Notes on an antibody interface with LptE

The target is LptE, the LPS-assembly lipoprotein of Pseudomonadota, which helps deliver lipopolysaccharide to the outer membrane. The site poses a mixed chemical problem. Greasy and aromatic side chains lie on its strands and helices, charged residues stand beside them, and the neighbouring loops are small and polar. A binder must bury the first kind of surface without leaving the second unsatisfied.

Target, LptE: MRRSTRSLVIVTALALGACGFHLRGDVALAPGLQRVHVSSSDTGSPLKSNIEDALRRGGATIEVNPGEGVGEVKMTGVGVTTQVASVGGNARVNEFSMVYHVDLEVSDGAGKALLEKQPIEQHRNFTFDQTQAIGTGSVQDQIRREMERDMTAAIMRRIDAIQRRLAH

The binder is an antibody Fv, whose heavy and light chains are marked H: and L:. Residues are numbered sequentially along each chain.

Starting design, VH and VL: VH: QVQLVQSGAEVKKPGSSVKVSCKASGGIFFLETISWVRQAPGQGLEWMGGIQIFMGIANYAQKFQGRVTITADESTSTAYMELSSLRSEDTAVYYCARRMQGPRNYNAFDIWGQGTMVTVSS VL: DIQMTQSPSTLSASVGDRVTITCRASQSIEDYLAWYQQKPGKAPKLLIYKSDKLHSGVPSRFSGSGSGTEFTLTISSLQPDDFATYYCQQALEVPPTFGGGTKVEIK

The two are predicted to dock like this:
Amino acid sequence: MRRSTRSLVIVTALALGACGFHLRGDVALAPGLQRVHVSSSDTGSPLKSNIEDALRRGGATIEVNPGEGVGEVKMTGVGVTTQVASVGGNARVNEFSMVYHVDLEVSDGAGKALLEKQPIEQHRNFTFDQTQAIGTGSVQDQIRREMERDMTAAIMRRIDAIQRRLAH
Amino acid sequence: QVQLVQSGAEVKKPGSSVKVSCKASGGIFFLETISWVRQAPGQGLEWMGGIQIFMGIANYAQKFQGRVTITADESTSTAYMELSSLRSEDTAVYYCARRMQGPRNYNAFDIWGQGTMVTVSS
Amino acid sequence: DIQMTQSPSTLSASVGDRVTITCRASQSIEDYLAWYQQKPGKAPKLLIYKSDKLHSGVPSRFSGSGSGTEFTLTISSLQPDDFATYYCQQALEVPPTFGGGTKVEIK
């Protein structure tokens, strides 16, 4: 064990450096959300990985498995539905409404609920147009990416709000 | 007006996999949610899972999680169900079905494929 | 998962009879119930959705009723085409679940 005068100076400097590294924004990671497990009822979309990536960017460690000391970000009821919106008297085109739905729950590493199950929805109106043959795949991909991005952002806004509340 | 046409009957050995196709016509495929429902001989109906085509979001019954994969190919307007690690209990008719339009959480089926008999010989 | 219980499992009837089939859910499903008809070797056919709504092309002798946990399918005057198996299905939650079926046979 280093207990020389040089060791005390180094330990003191590291302690001060640790305080400096502990930015107030970084402390916004709630103690139960520093290590998190993410789960989704869906297996076919990038939702889970998008949330994991966003949590990593916020400083969280993503655990492969749940367990003691590991917070839980749980996404259930993941799905998309479409509804036909009426169009005017023309027989050509229908307007569709698409709803992307996620139920979000968040708990800390002790199993305490930080967010009770809350529905989050993203809505898009979509018009089917037979004349969009050129670039149709590109437009669909853009809408898909936008809905995925917006869902990720909406979920992360809830998580960030939890972290800010707990930091105060 | 929408029609669902499935691939033909299959005979499989235990431990193998089967992939059943479901081709849609007469509608706008990427807006659909296609489910798979099976029926063992003389038995009732059992939902296996479904996929919303546009977003590629799939959900599975817990009983089949890890053995079933549901996919879709927009270019051919075809959904697929693959069931792995087949057992004699998987002998059944496999139907694809379309979720009828309606409220977000209304999961009834208004259009059905003709069914695909899968026989797993022991 | 929501369990669906149908009764009776088998029913013998004659042409012209009034037929009633009952379906019970293990918890409330509001009015999110569908009824299907299935003939041997054929896919199920949707008859009733949302507990009491007649699907397009279905004869008016079919009717549905109920909400919460108890539901009925009624055929007011049985026709030869109606000898089949009938299934209820809760459509509220994933996974959607079916009743065990009611086979309607010639008496």
């Amino acid at each position: 064990m280093r207990r020389s005068t040089r060791s005390l100076v180094i330990v003191t400097a590291l302690a001060l450096g640790a305080c400096g590294f502990h930015l107030r924004g970084d402390v916004a990671l709630a103690p139960g959300l520093q290590r998190v497990h993410v789960s989704s009822s869906d297996t076919g979309s990038p939702l889970k990985s998008n949330i994991e990536d966003a949590l990593r960017r916020g400083g969280a460690t993503i655990e492969v498995n749940p367990g003691e000391g590991v917070g839980e970000v749980k996404m259930t009821g993941v799905g998309v539905t479409t509804q036909v919106a009426s169009v005017g008297g023309n027989a050509r085109v229908n307007e569709f409404s698409m709803v992307y739905h996620v139920d979000l729950e968040v708990s800390d590493g002790a199993g305490k609920a930080l967010l009770e199950k809350q529905p989050i929805e993203q809505h898009r109106n979509f018009t089917f147009d037979q004349t969009q043959a050129i670039g149709t795949g590109s437009v669909q991909d853009q809408i898909r990416r936008e809905m995925e991005r917006d869902m990720t952002a909406a979920i992360m806004r809830r998580i960030d709000a939890i972290q800010r509340r707990l930091a105060h | 007006q929408v029609q669902l046409v499935q691939s033909g009957a299959e005979v499989k050995k235990p431990g193998s996999s089967v992939k059943v196709s479901c081709k849609a016509s007469g509608g706008i495929f990427f807006l659909e949610t296609i489910s798979w429902v099976r029926q063992a001989p003389g038995q009732g109906l059992e939902w296996m899972g479904g996929i919303q085509i546009f977003m590629g979001i799939a959900n599975y019954a817990q009983k089949f999680q890890g053995r079933v994969t549901i996919t879709a190919d927009e270019s051919t307007s075809t959904a697929y169900m693959e069931l792995s690690s087949l057992r004699s209990e998987d002998t059944a008719v496999y139907y694809c079905a379309r979720r009828m339009q309606g409220p977000r959480n209304y999961n009834a089926f208004d259009i059905w494929g003709q069914g695909t008999m899968v026989t797993v010989s022991s | 998962d929501i369990q669906m219980t149908q009764s009776p499992s088998t029913l013998s009837a004659s042409v012209g009879d009034r037929v009633t089939i009952t379906c019970r859910a293990s918890q409330s499903i509001e009015d999110y119930l569908a009824w299907y008809q299935q003939k041997p070797g054929k896919a199920p056919k949707l008859l009733i959705y949302k507990s009491d709504k007649l699907h397009s092309g279905v004869p008016s002798r079919f009717s549905g009723s109920g909400s919460g946990t108890e539901f009925t399918l009624t055929i007011s005057s049985l026709q030869p085409d109606d000898f089949a198996t009938y299934y209820c299905q809760q459509a509220l939650e994933v996974p959607p679940t079916f009743g065990g079926g009611t086979k309607v046979e010639i008496k």

Structures and outcomes alike came from a structure prediction model; no assay measured any binding. Each design was compared with the template, the best design so far, and replaced it only if predicted to bind better.

Design 1. Two replacements were made together: H:Leu31His in CDR-H1 and H:Arg104Lys in CDR-H3. The pair was predicted to be severely damaging, and the template stayed. H:Leu31 had packed against target Thr82 and Phe96, with a hydrogen bond from its backbone to Thr82. H:Arg104 had packed on target Thr81 and His101 and hydrogen-bonded to His101. The model could not place the new side chains reliably, so the contacts don't explain the drop. Polar histidine may simply suit a greasy neighbour like Phe96 less well than leucine.

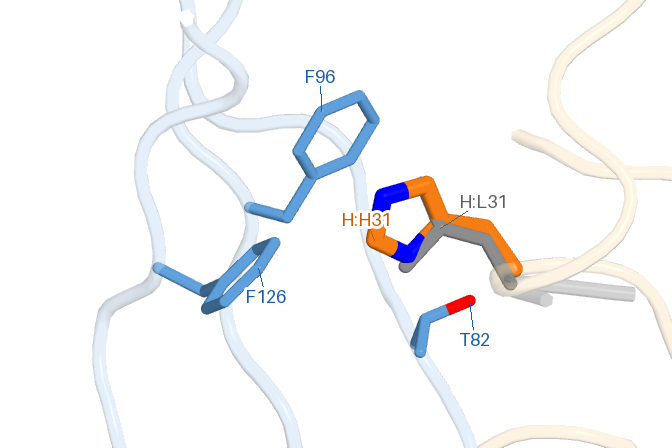
Close-up of H:Leu31His laid onto the earlier design's pose, with the old side chain gray, the new one orange and target residues Thr82, Phe96 and Phe126 blue. Only one of the repeated predictions is pictured each time, with dashes for its possible hydrogen bonds; the text counts only contacts that most of the models share.

Design 2. H:Leu31Asn was combined with H:Gly102Val in CDR-H3. This was predicted to diminish binding, so the template was kept. H:Asn31 hydrogen-bonded to the side chain and backbone of target Thr82 but no longer packed on Phe96. H:Gly102 had only grazed target Thr82 and Gln83, and H:Val102 held no steady contact. Losing apolar contact at position 31 may have cost more than the new hydrogen bonds returned, though the whole pose also changed.

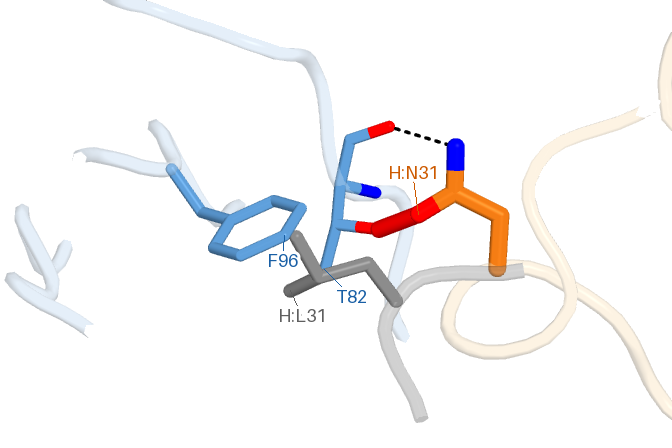
Close-up of H:Leu31Asn beside target residues Thr82 and Phe96.

Design 3. H:Ala58Arg in CDR-H2 accompanied H:Asn105Pro in CDR-H3. Together they were predicted to boost binding, and this design became the template. H:Asn105 had made no steady contact; H:Pro105 packed against target Gly77, Val78, Gly79, Thr81 and His101. H:Arg58 merely brushed Gly44. The pose shifted, bringing H:Phe54 against Ile134 and H:Phe30 against Thr131, while H:Met55 and H:Ile57 left Tyr100. Proline's compact, apolar ring probably suited the small strand residues, but the pair was not separated.

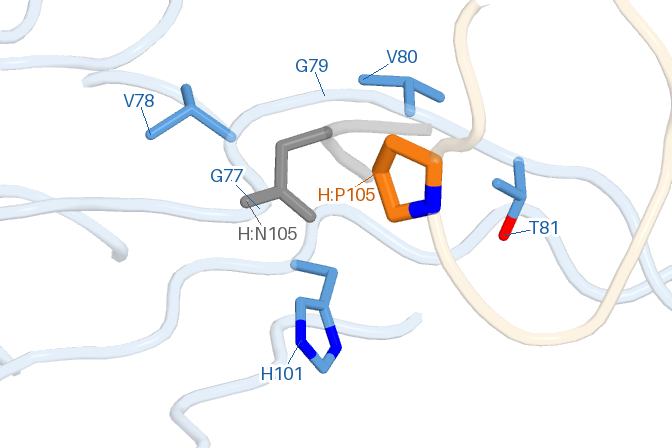
Close-up of H:Asn105Pro, with the old binder laid onto the new pose, beside target residues Gly77, Val78, Gly79, Val80, Thr81 and His101.

Design 4. The next replacements, H:Ile57Asn and H:Arg58Lys, were neighbours in CDR-H2. They were predicted to be advantageous, and the design became the new template. H:Ile57 had packed on target Gly44 and Ser45. H:Asn57 kept both contacts and added a hydrogen bond to Asp42, while H:Lys58, like the arginine before it, only skimmed Gly44. A polar side chain plausibly suits this polar loop better than isoleucine, though the lysine's share is unknown.

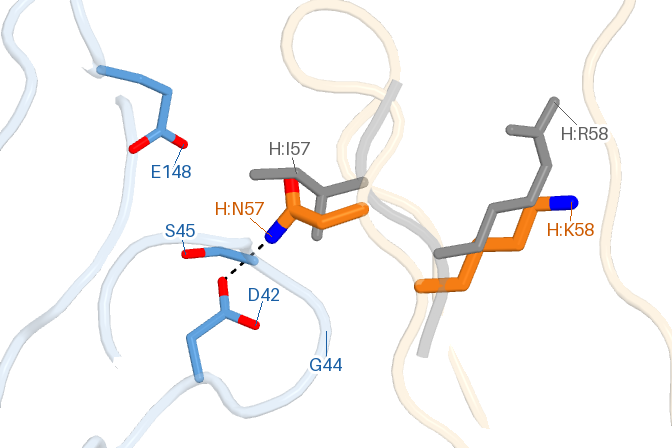
Close-up of H:Ile57Asn and H:Arg58Lys beside target residues Asp42, Gly44, Ser45 and Glu148.

Design 5. H:Met55Leu was paired with H:Lys58Arg, both in CDR-H2. Predicted binding fell, and the template stood. H:Met55 had packed on target Val80, Arg144 and Glu148; H:Leu55 kept only Val80, along with the backbone hydrogen bond to Arg144. Leucine is shorter than methionine, which may explain the lost reach. H:Arg58 touched Gly44 as lightly as lysine had.

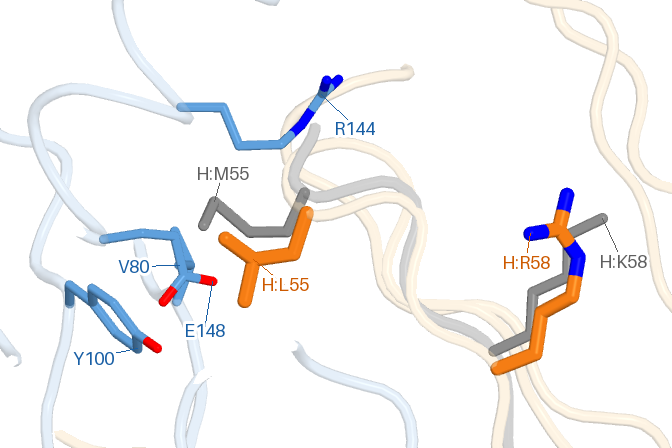
Close-up of H:Met55Leu and H:Lys58Arg beside target residues Val80, Tyr100, Arg144 and Glu148.

Design 6. H:Phe54Leu, in CDR-H2, came with H:Lys58Arg. The combination was predicted to be damaging and was not carried forward. H:Phe54 had packed on target Met98, Gln140, Ile143 and Arg144, with backbone hydrogen bonds to Gln140 and Arg144. H:Leu54 packed on Met98, Phe126 and Gln140, and both hydrogen bonds were gone. The smaller, non-aromatic side chain probably filled the site less well.

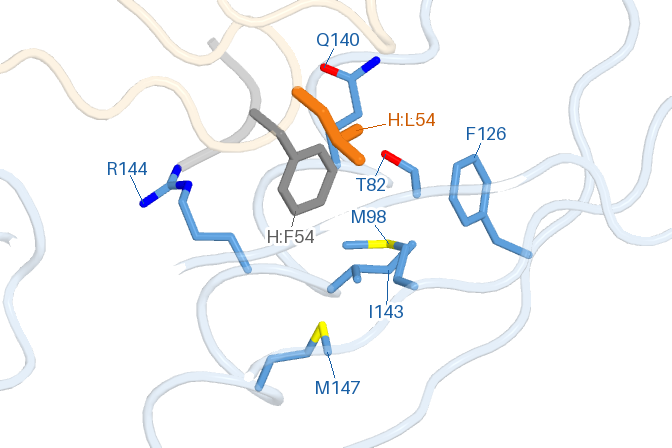
Close-up of H:Phe54Leu beside target residues Thr82, Met98, Phe126, Gln140, Ile143, Arg144 and Met147.

Design 7. H:Phe54Leu was tried again, now with H:Gln101Glu in CDR-H3. Binding was predicted to weaken, leaving the template in place. H:Leu54 again gave up Ile143, though it kept a backbone hydrogen bond to Arg144. H:Gln101 had packed on target Thr82 and hydrogen-bonded to its backbone, whereas H:Glu101 had no steady contact. The light chain gained contacts with Ser41. Both losses could have contributed, the second perhaps because a charged side chain fitted less well than a neutral one.

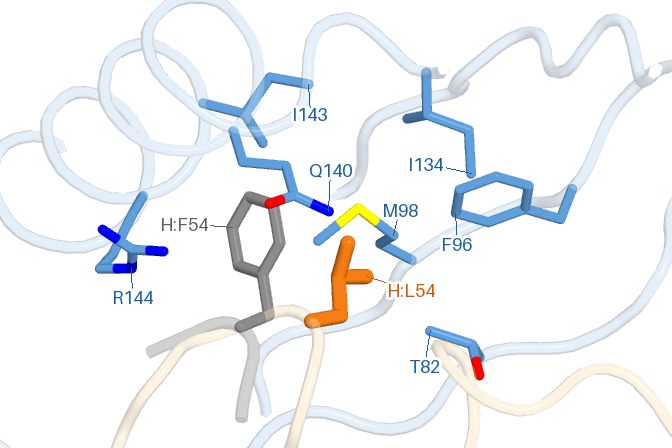
Close-up of H:Phe54Leu beside target residues Thr82, Phe96, Met98, Ile134, Gln140, Ile143 and Arg144.

Design 8. This one joined H:Asn59Asp in CDR-H2 to H:Pro105Tyr in CDR-H3. It was predicted to diminish binding, and the template remained. H:Asn59 had hydrogen-bonded to target Asp42 and Thr43 and to the backbones of Thr43 and Gly44. H:Asp59 kept the Thr43 and Gly44 bonds but set a second negative charge near Asp42, a likely source of repulsion. H:Tyr105 touched Val78 and Gly79, losing the proline's contacts with Gly77, Thr81 and His101.

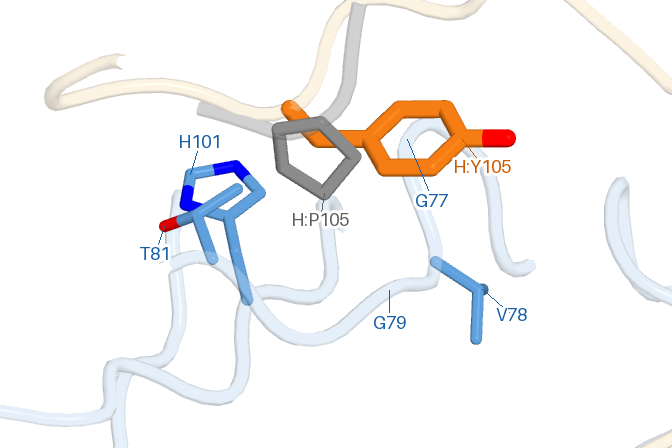
Close-up of H:Pro105Tyr beside target residues Gly77, Val78, Gly79, Thr81 and His101.

Design 9. Two CDR-H2 replacements, H:Phe54Leu and H:Asn57Ile, were made at once. They were predicted to be damaging, so the template was retained. H:Leu54 packed only on target Met98 and Phe126. H:Ile57 lost the hydrogen bond to Asp42 and just brushed Gly44. Isoleucine cannot form a side-chain hydrogen bond, which may account for part of the fall.

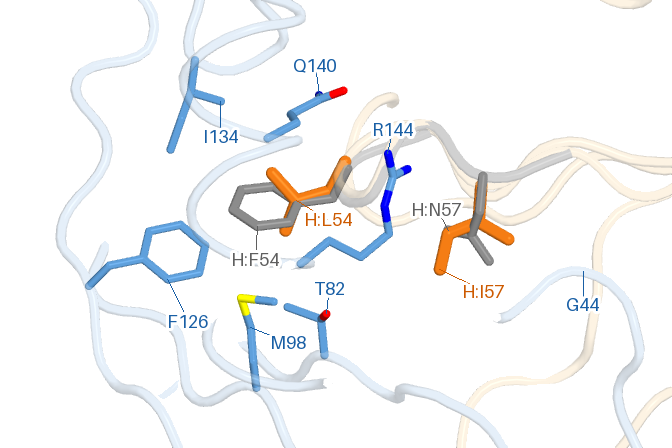
Close-up of H:Phe54Leu and H:Asn57Ile, with the old binder laid onto the new pose, beside target residues Gly44, Thr82, Met98, Phe126, Ile134, Gln140 and Arg144.

Design 10. H:Asn107Gly in CDR-H3 was combined with L:Pro95Phe in CDR-L3. Predicted binding declined, and the template was unchanged. Neither original residue had a steady target contact; afterwards H:Gly107 still had none, and L:Phe95 just grazed target Ser41 and Thr43. These contacts do not explain the result.

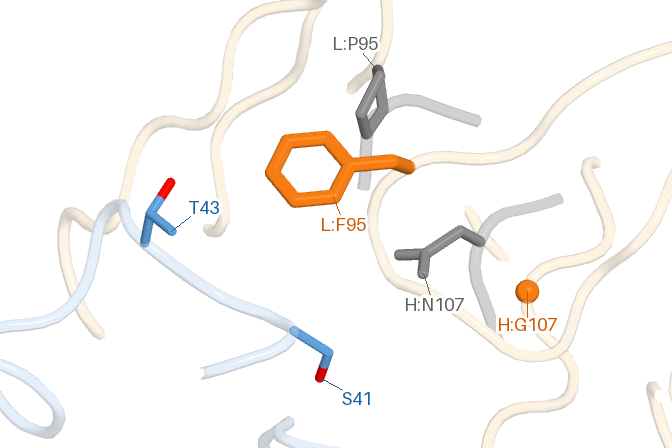
Close-up of L:Pro95Phe and H:Asn107Gly, with target residues Ser41 and Thr43.

Design 11. H:Asn57Thr and H:Lys58Ala were introduced side by side in CDR-H2. The pair was predicted to weaken binding and was set aside. H:Thr57 still packed on target Gly44 and Ser45 but lost the hydrogen bond to Asp42, perhaps because threonine is shorter than asparagine. H:Ala58 brushed Gly44 much as lysine had.

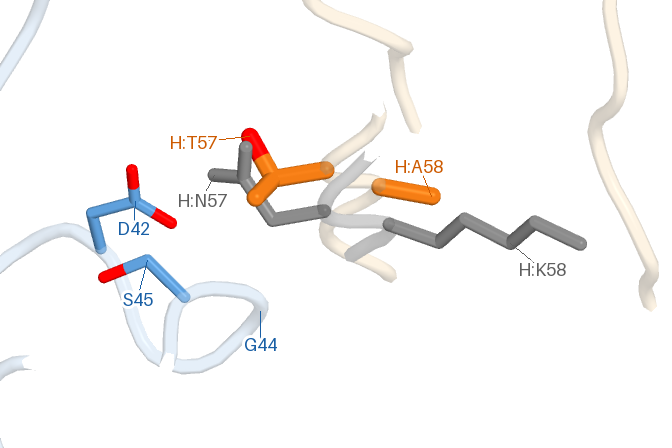
Close-up of H:Asn57Thr and H:Lys58Ala beside target residues Asp42, Gly44 and Ser45.

Design 12. Tyrosine entered twice, as H:Leu31Tyr in CDR-H1 and H:Gln52Tyr in CDR-H2. Binding was predicted to diminish, and the template held. H:Leu31 had packed on target Thr82, Met98 and Phe126; H:Tyr31 packed on Thr82 and Phe96 instead. H:Tyr52 still packed on Val80 but lost glutamine's hydrogen bond to that residue's backbone. The bulkier, more polar tyrosine may have fitted less well at position 31.

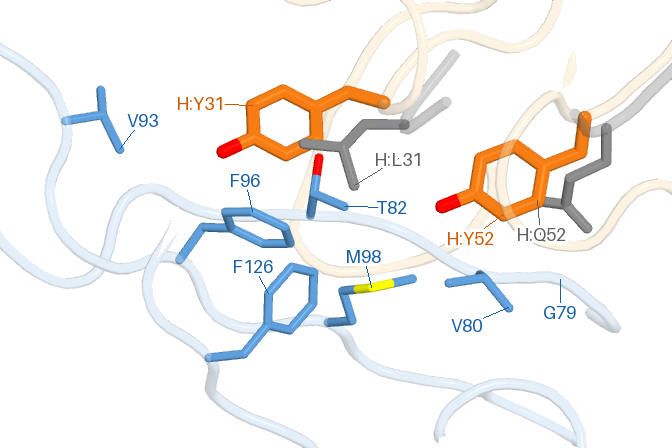
Close-up of H:Leu31Tyr and H:Gln52Tyr beside target residues Gly79, Val80, Thr82, Val93, Phe96, Met98 and Phe126.

Design 13. H:Met55Phe in CDR-H2 was joined by H:Arg99Gly in CDR-H3. The outcome was predicted to be severely damaging, and the template stayed. H:Phe55 packed on target Val80, Arg144 and Glu148 as methionine had, and added Tyr100, but lost the backbone hydrogen bond to Arg144. H:Gly99 has no side chain to replace arginine's hydrogen bond to the backbone of Val80, a probable part of the cost. The pose also shifted, and H:Asn59 lost its hydrogen bond to Asp42.

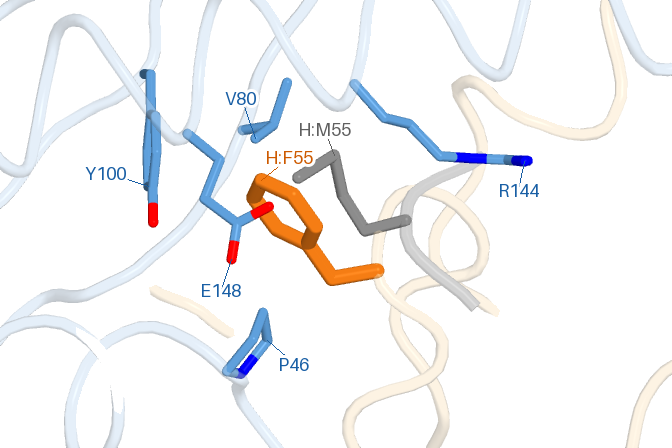
Close-up of H:Met55Phe beside target residues Pro46, Val80, Tyr100, Arg144 and Glu148.

Design 14. H:Ile53Thr in CDR-H2 was combined with H:Arg104His in CDR-H3. This was predicted to diminish binding, so nothing was carried forward. Position 53 only skimmed target Gln140 before and after. H:Arg104 had packed on His101 and formed a salt bridge with Asp103; H:His104 packed on and hydrogen-bonded to His101, but the salt bridge vanished. Histidine's weaker positive charge may be the reason.

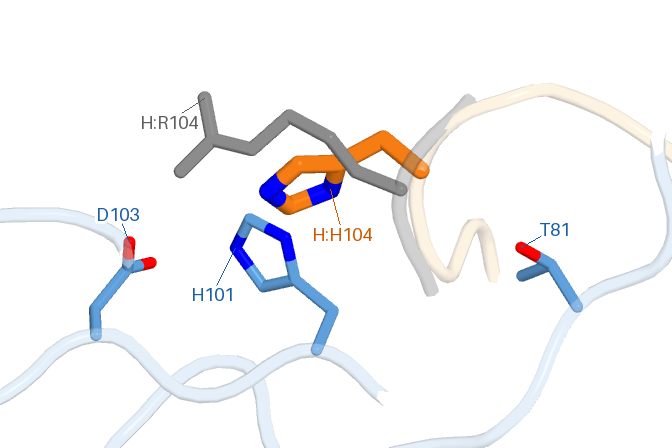
Close-up of H:Arg104His beside target residues Thr81, His101 and Asp103.

Design 15. H:Phe54Leu returned with H:Asn59His, both in CDR-H2. The two were predicted to be damaging together, and the template was kept. H:Leu54 packed on target Met98 and Phe126 alone. H:His59 kept a hydrogen bond to Asp42 but lost those to Thr43 and Gly44. Leucine's smaller surface is again a plausible factor, alongside the lost polar contacts.

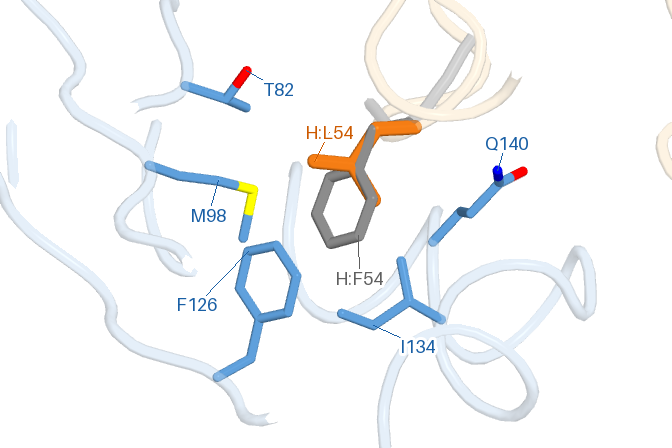
Close-up of H:Phe54Leu, with the old binder laid onto the new pose, beside target residues Thr82, Met98, Phe126, Ile134 and Gln140.

Design 16. H:Pro103Gln and H:Pro105Tyr both fell in CDR-H3. Binding was predicted to drop, and the template was not replaced. H:Gln103, like the proline before it, scarcely met target Thr81 and Gln83. H:Tyr105 packed on Gly77, Val78 and Gly79 but lost Thr81 and His101, and H:Gln101 lost its hydrogen bond to the backbone of Thr82. Tyrosine's bulk may have suited this spot less than compact proline.

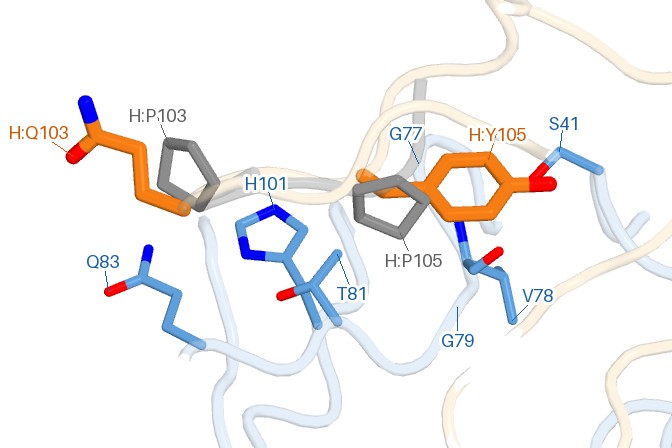
Close-up of H:Pro105Tyr and H:Pro103Gln beside target residues Ser41, Gly77, Val78, Gly79, Thr81, Gln83 and His101.

The best design overall was the template set by Design 4, carrying H:Ile57Asn, H:Ala58Lys and H:Asn105Pro relative to the start. It was predicted to bind far better than the starting design.

Final design, VH and VL: VH: QVQLVQSGAEVKKPGSSVKVSCKASGGIFFLETISWVRQAPGQGLEWMGGIQIFMGNKNYAQKFQGRVTITADESTSTAYMELSSLRSEDTAVYYCARRMQGPRPYNAFDIWGQGTMVTVSS VL: DIQMTQSPSTLSASVGDRVTITCRASQSIEDYLAWYQQKPGKAPKLLIYKSDKLHSGVPSRFSGSGSGTEFTLTISSLQPDDFATYYCQQALEVPPTFGGGTKVEIK

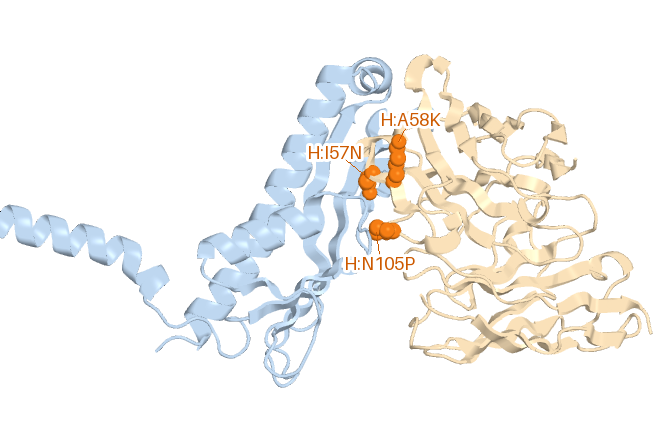
The whole final complex, with the target pale blue, the binder pale orange and the side chains that differ from the start shown as orange spheres.

What this target wants from a binder, as far as the predictions show, is a heavy chain that matches each patch in kind. Over the greasy strands and helix, they favored phenylalanine at H:54, where leucine fell short with four different partners, and leucine at H:31, where histidine, asparagine and tyrosine all did worse. Methionine was favored at H:55 over leucine and phenylalanine. Facing the polar loop around target Asp42, they favored asparagine at H:57 and H:59; an added negative charge there looks unwise. Near target His101 and Asp103, arginine at H:104 was preferred to lysine or histidine, and compact proline at H:105 to asparagine or tyrosine. H:Gln52, H:Arg99 and H:Gln101 reached the strand backbone through hydrogen bonds that seem worth keeping. Position H:58 hardly touched the target, so its preference remains unclear. Every design changed two residues at once, so each of these lessons is a leaning, not a proof.